# Helical minibinder variants against a Desulfurococcaceae transcriptional regulator

The site on this transcriptional regulator from a Desulfurococcaceae archaeon poses a mixed chemical problem. Small nonpolar side chains lie among hydroxyl groups and exposed loop backbone, so a binder has to cover hydrocarbon without stranding polar atoms. All structures and binding outcomes here were computed, and none was measured experimentally.

Target sequence: MSSLSPLQCEKFTRELMPALRAALAITMVREYGLSVYRTAKLLDIAPAAVSNYLAERRSNKKLVRKLLEDKKYAIYVKEYSMKIIRNEIRVDEVMCFFCKLFYE

Starting binder sequence: SEIIARSDALFFKVHALLEEADKEKDKEKIRKIIKKLEKYIKEFKENYEELLKNGEEKDKKHYKFILNDMKKHLREVKAMV

Predicted structure:
Amino acid sequence: MSSLSPLQCEKFTRELMPALRAALAITMVREYGLSVYRTAKLLDIAPAAVSNYLAERRSNKKLVRKLLEDKKYAIYVKEYSMKIIRNEIRVDEVMCFFCKLFYE
Amino acid sequence: SEIIARSDALFFKVHALLEEADKEKDKEKIRKIIKKLEKYIKEFKENYEELLKNGEEKDKKHYKFILNDMKKHLREVKAMV
Repeated sequence: MSSLSPLQCEKFTRELMPALRAALAITMVREYGLSVYRTAKLLDIAPAAVSNYLAERRSNKKLVRKLLEDKKYAIYVKEYSMKIIRNEIRVDEVMCFFCKLFYE
Repeated sequence: SEIIARSDALFFKVHALLEEADKEKDKEKIRKIIKKLEKYIKEFKENYEELLKNGEEKDKKHYKFILNDMKKHLREVKAMV
């Protein structure tokens, strides 16, 4: 498994991580019915960030839609959202999985 | 817009109180937090009614959801006492 280049690492941090946080937050709220407050606590982000993601503000809308709608990614977003809710996996572990999935 | 800014300010106040309630064990203090929550959620609702008259459709949908989310969470806080 190849390691990320400096450019891929920057792109991951700047683009994928925020988009993944948004996709997870939207899924937790819209699919699993969690409150804004509880979702924010689970993802270790501010409630305002969750609100902004739901309003499609301050996110890469195209990438978020891809994560939510493209079957390659959407099934894992749903699965890992539930695992985070159940405290079966940490958010940073999910980020690592998606980094590998997206860039491989 | 000023309406959106007021809604976002009220959102912050409500969520600060929700976090305060989550950490609090004294039921009388939680009851006081509930009264503050009711006040700010009412103000948020009034601001949302103004948004219905003058706002964009995407904002109406979003802030309707946020209002309902706040009401749901308020019910959960009330159940703590």

The 81-residue binder faced the target with helices 1 and 3. Mutated positions always belong to the binder. Each variant was compared with the parent, the best design up to that point.

## 1. Positions 63 and 66

Two helix 3 mutations were combined: Y to K at position 63 and I to Y at position 66. Y63 had grazed target R57, and I66 target V36 and S51. Predicted binding was much weaker, and the variant could not be placed reliably. Tyrosine may have crowded position 66, although the two effects were not separated.

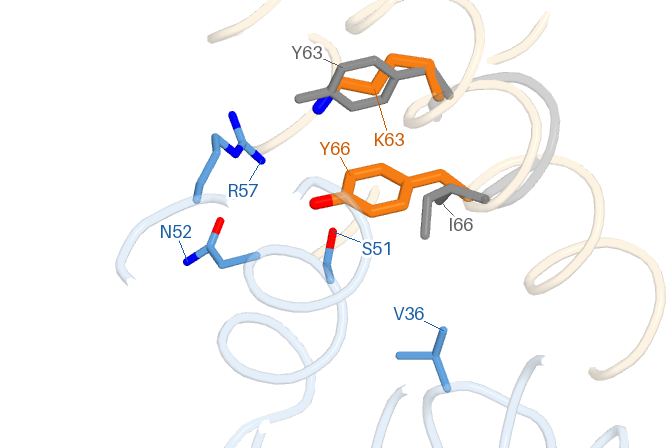
Y to K at position 63 and I to Y at position 66, overlaid on the parent's pose by target V36, S51, N52 and R57 (old side chains gray, new orange, target blue). Only one of the repeated predictions is pictured each time, with dashes for its possible hydrogen bonds; the discussion ignores those that don't recur across predictions.

## 2. Positions 12 and 22

Helix 1 received F to W at position 12 and D to L at position 22. F12 had rested on target A48, while D22 hydrogen-bonded to target Y37. The variant underperformed badly in silico, with no dependable binding mode. Leucine cannot make that hydrogen bond and tryptophan adds bulk, so either could have been responsible.

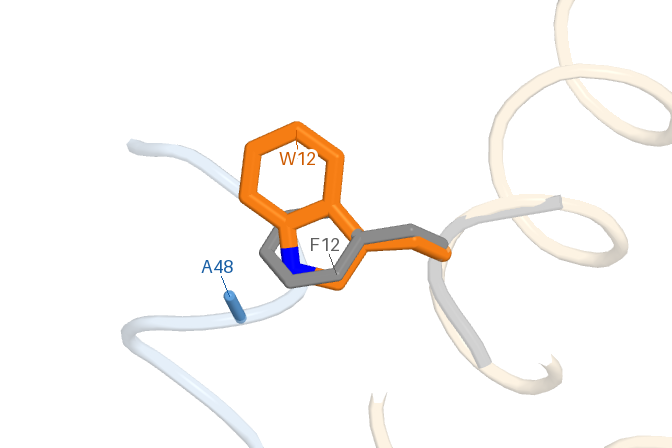
F to W at position 12, overlaid on the parent's pose near target A48.

## 3. Positions 18 and 69

This variant paired L to E at position 18 with D to Y at position 69. L18, on helix 1, had lain against target Y37. D69, on helix 3, had contacted target S35 and V36 and hydrogen-bonded to the V36 backbone. The variant was expected to be a far weaker binder, and its placement was uncertain. Both the nonpolar contact and the backbone bond may have suffered.

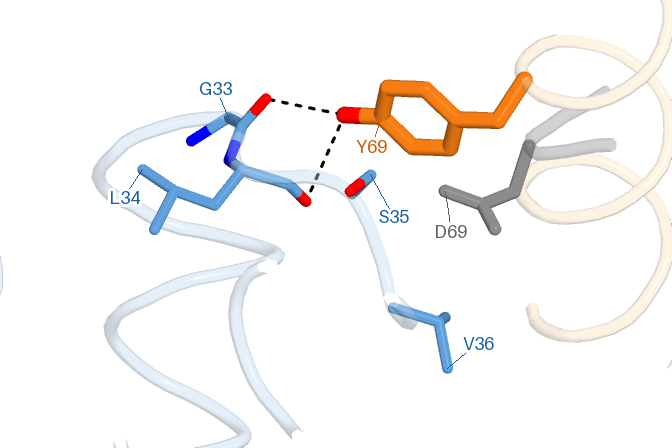
D to Y at position 69, with target G33, L34, S35 and V36.

## 4. Position 69

D to Y at position 69 was next tested alone, replacing the partner of the target V36 backbone. Predicted binding again fell sharply, with no trustworthy pose. A short carboxylate can accept a hydrogen bond from a backbone NH, which a bulky ring probably could not reproduce here. This mutation could explain variant 3 by itself, leaving the effect of E18 unknown.

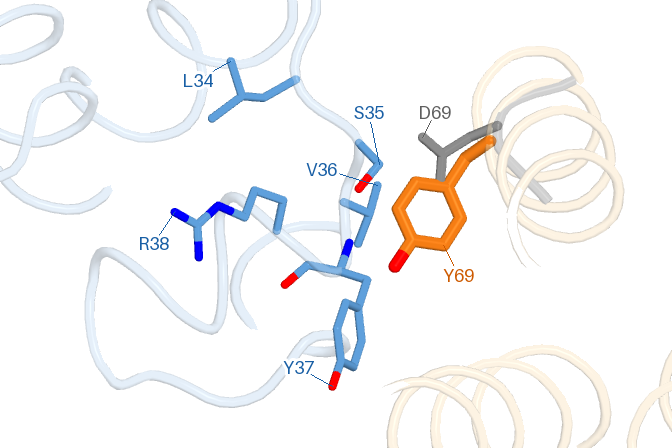
D to Y at position 69, overlaid on the parent's pose by target L34, S35, V36, Y37 and R38.

## 5. Position 11

F to H at position 11 altered a helix 1 ring that covered target V36, P47, A48 and S51. The variant greatly underperformed in silico and found no convincing orientation. Histidine, although aromatic, is smaller and more polar, and presumably suited this largely nonpolar patch poorly.

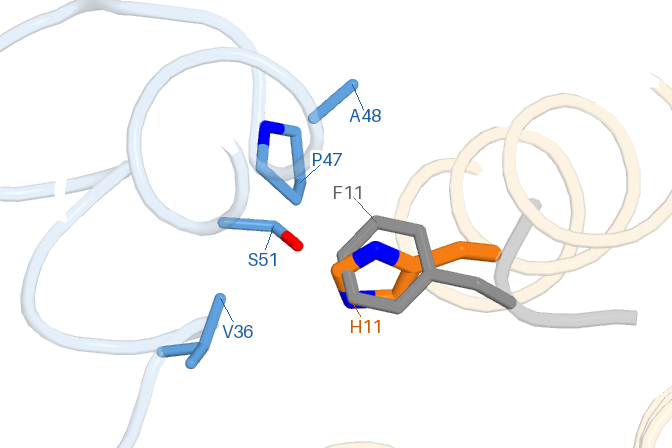
F to H at position 11, with target V36, P47, A48 and S51.

## 6. Positions 11 and 12

The mutations were F to I at position 11 and F to L at position 12. Both rings had touched target A48, with F11 also reaching V36, P47 and S51. Predicted binding was far weaker, and the modelled arrangement was unreliable. Hydrophobicity alone may not replace the broad face of F11, though L12 could have contributed.

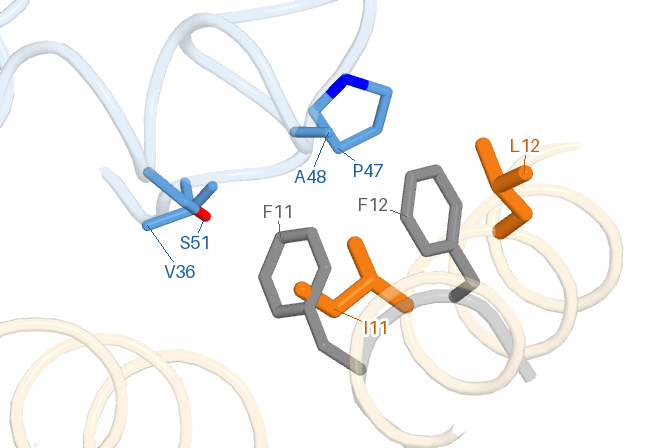
F to I at position 11 and F to L at position 12, with target V36, P47, A48 and S51.

## 7. Position 73

H to Y at position 73 changed a helix 3 residue lying against target Y37. The variant outperformed the parent in silico and replaced it. Y73 kept the Y37 contact and also reached target R38, forming a hydrogen bond. Its longer reach plausibly accounted for the gain.

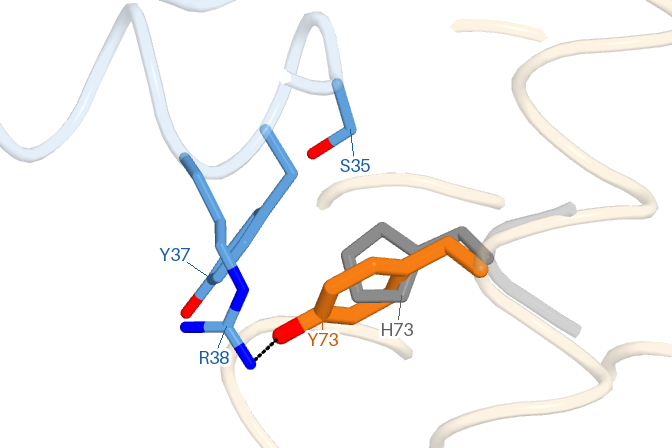
H to Y at position 73, with target S35, Y37 and R38.

## 8. Position 62

H to N at position 62 replaced a helix 3 ring that hydrogen-bonded to target S51 and contacted A55. A much weaker binder was expected, and no pose could be assigned with confidence. Asparagine can also form hydrogen bonds, so histidine's reach or ring surface probably mattered.

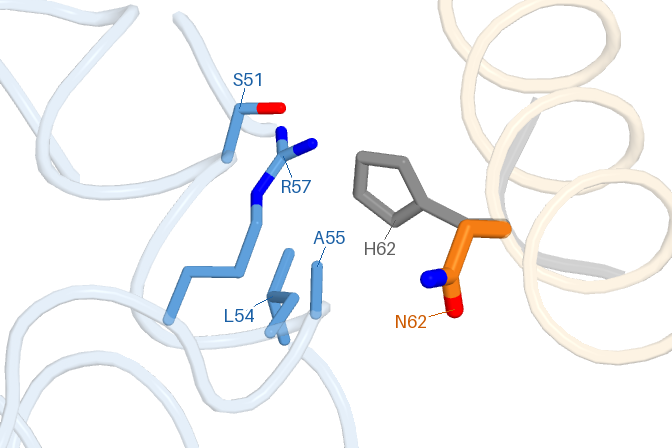
H to N at position 62, overlaid on the parent's pose by target S51, L54, A55 and R57.

## 9. Position 12

F to N at position 12 removed a ring that, in this parent, had no consistent target contact. Predicted binding was stronger, and N12 was carried forward with Y73. The asparagine only brushed target A48, which hardly explains the gain. A small polar residue may simply suit this edge better than an underused hydrophobic one.

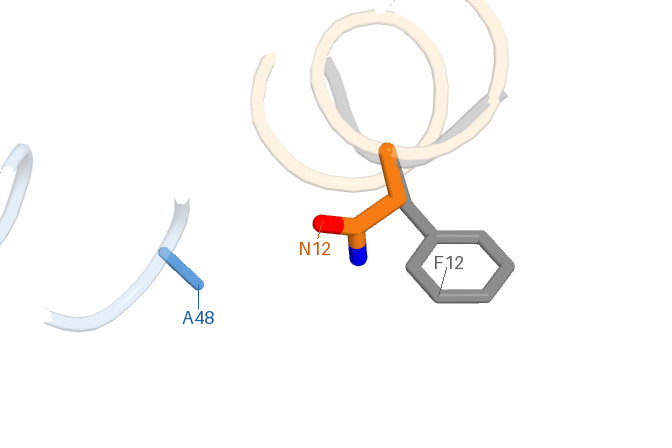
F to N at position 12, with target A48.

## 10. Positions 15 and 73

H to V at position 15 accompanied Y to D at position 73. H15, on helix 1, had contacted target V36, Y37 and P47, and Y73 had leaned on Y37. Predicted binding was essentially unchanged, so the parent was kept. V15 retained only P47, and D73 hydrogen-bonded to target S35. Binder E19 gained contact with target Y37, while F11 lost target A48 and S51. These gains and losses may have cancelled.

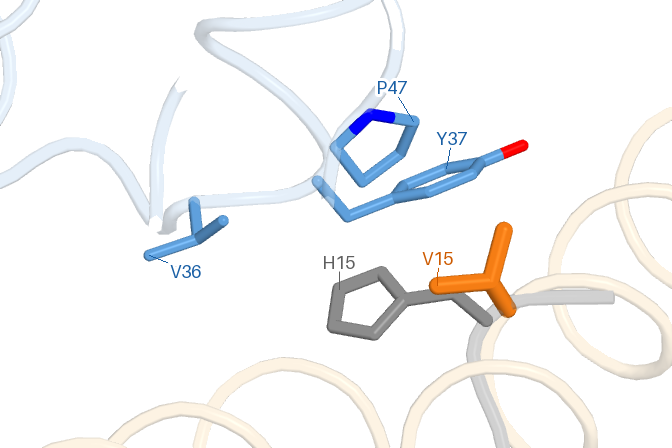
H to V at position 15, with target V36, Y37 and P47.

## 11. Positions 11 and 22

This variant carried F to S at position 11 and D to E at position 22. F11 had spanned target V36, P47, A48 and S51, and D22 had hydrogen-bonded to target Y37. It underperformed severely in silico, with no credible pose. Losing the ring was the likely cause, given variant 5, but the longer acid may also have been unsuitable.

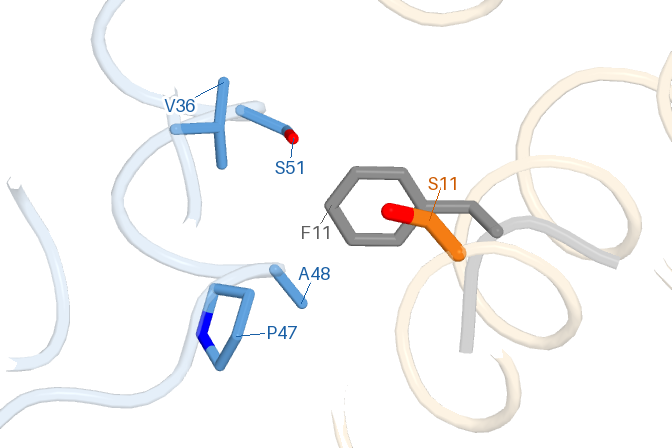
F to S at position 11, with target V36, P47, A48 and S51.

## 12. Position 49

E to Q at position 49 neutralized a helix 2 residue with no persistent target contact. The variant matched the parent in silico and was not adopted. Q49 also stayed off the interface, where the charge apparently mattered little.

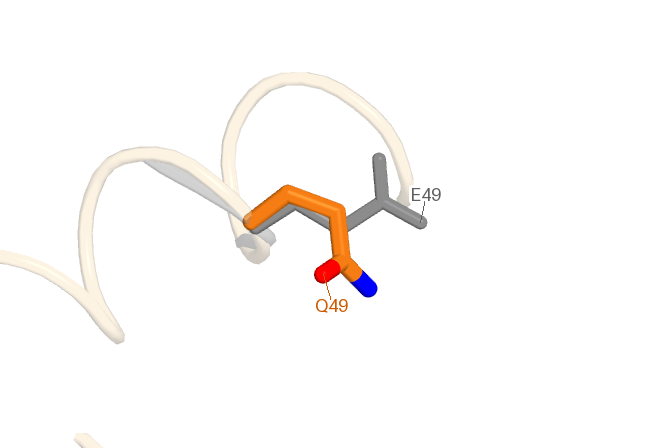
E to Q at position 49, with no target residue near enough to draw.

## 13. Position 28

E to D at position 28 shortened another helix 2 acid that did not engage the target. Predicted binding stayed about level, and the parent was retained. D28 preserved the charge and likewise formed no lasting contact.

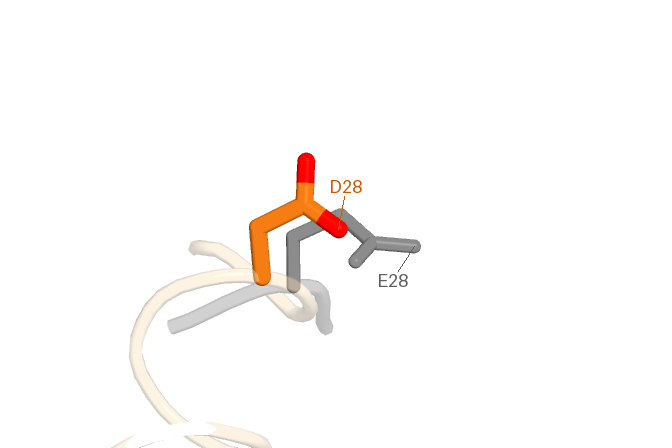
E to D at position 28, with no target residue in range.

## 14. Position 6

R to E at position 6 reversed a helix 1 charge that lacked a regular target partner. The variant was expected to bind about as well as the parent and was set aside. E6 found no partner either, consistent with a position outside the interface.

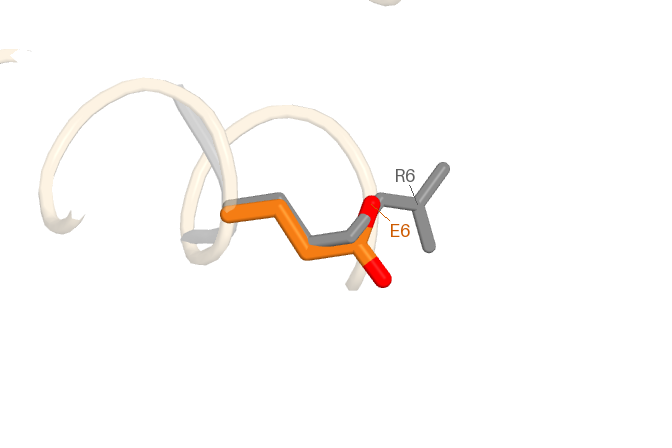
R to E at position 6, with no target residue close enough to show.

## 15. Positions 66 and 73

I to L at position 66 was combined with Y to S at position 73. I66 had grazed target V36 and S51, while Y73 rested on target Y37, no longer showing its R38 hydrogen bond. Predicted binding was stronger, and both mutations entered the parent. L66 kept the same light contacts, and S73 just reached target S35 and Y37. The contacts did not explain the gain, and neither mutation could be credited alone.

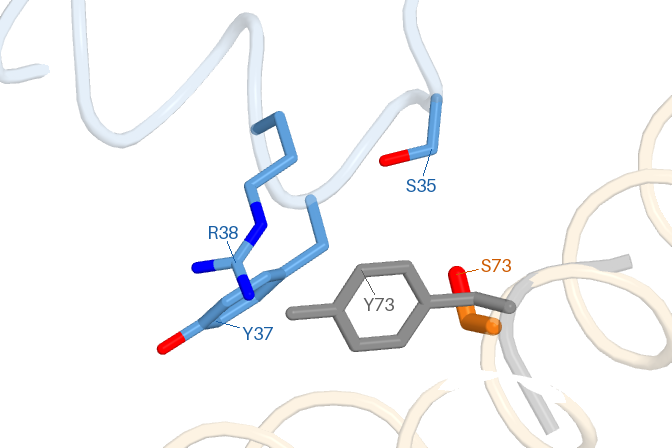
Y to S at position 73, with target S35, Y37 and R38.

## 16. Positions 18 and 19

Helix 1 received L to I at position 18 and E to S at position 19. L18 had lain against target Y37, which E19 touched only lightly. The variant performed comparably in silico, and the parent stood. Both new residues contacted Y37, and binder D22 gained a salt bridge to target K41. That bridge brought no net predicted benefit, perhaps because exposed ion pairs compete with water.

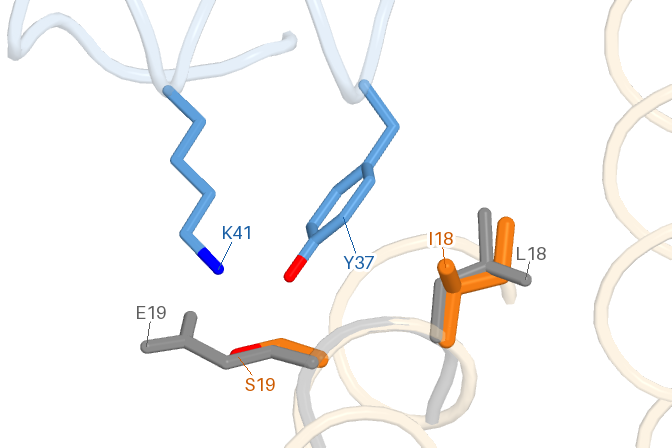
L to I at position 18 and E to S at position 19, with target Y37 and K41.

## Final design and the target's preferences

Variant 15 was the best overall, differing from the start by N12, L66 and S73. Its interface was modelled with confidence, and its predicted binding was far stronger than that of the starting design.

Final binder sequence: SEIIARSDALFNKVHALLEEADKEKDKEKIRKIIKKLEKYIKEFKENYEELLKNGEEKDKKHYKFLLNDMKKSLREVKAMV

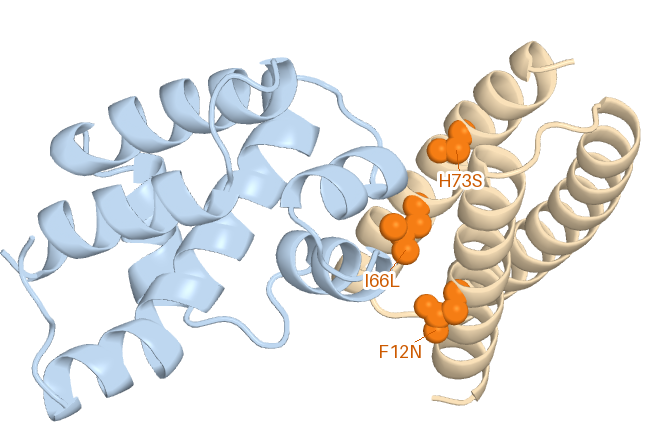
The final complex, with the target pale blue, the binder pale orange and side chains differing from the start as orange spheres.

The predictions favored keeping three binder anchors: the nonpolar ring of F11 over target V36, P47, A48 and S51, the H62 ring hydrogen-bonded to target S51, and the short acid D69 at the target V36 backbone. Around target Y37, the final model kept H15, a branched aliphatic residue at position 18 and a hydrogen bond from D22, although none was tested alone. Binder F65 covered target V29, V36 and L54, and binder K72 hydrogen-bonded to the target G33 backbone, but neither was mutated.

The gains came at the margins, where the predictions favored polar asparagine at position 12 and leucine at 66 together with serine at 73. They argued against shrinking F11 or making it polar, trading the H62 ring for an amide, and replacing D69 with a bulky aromatic. On less direct evidence, large rings at positions 12 and 66 were also best avoided.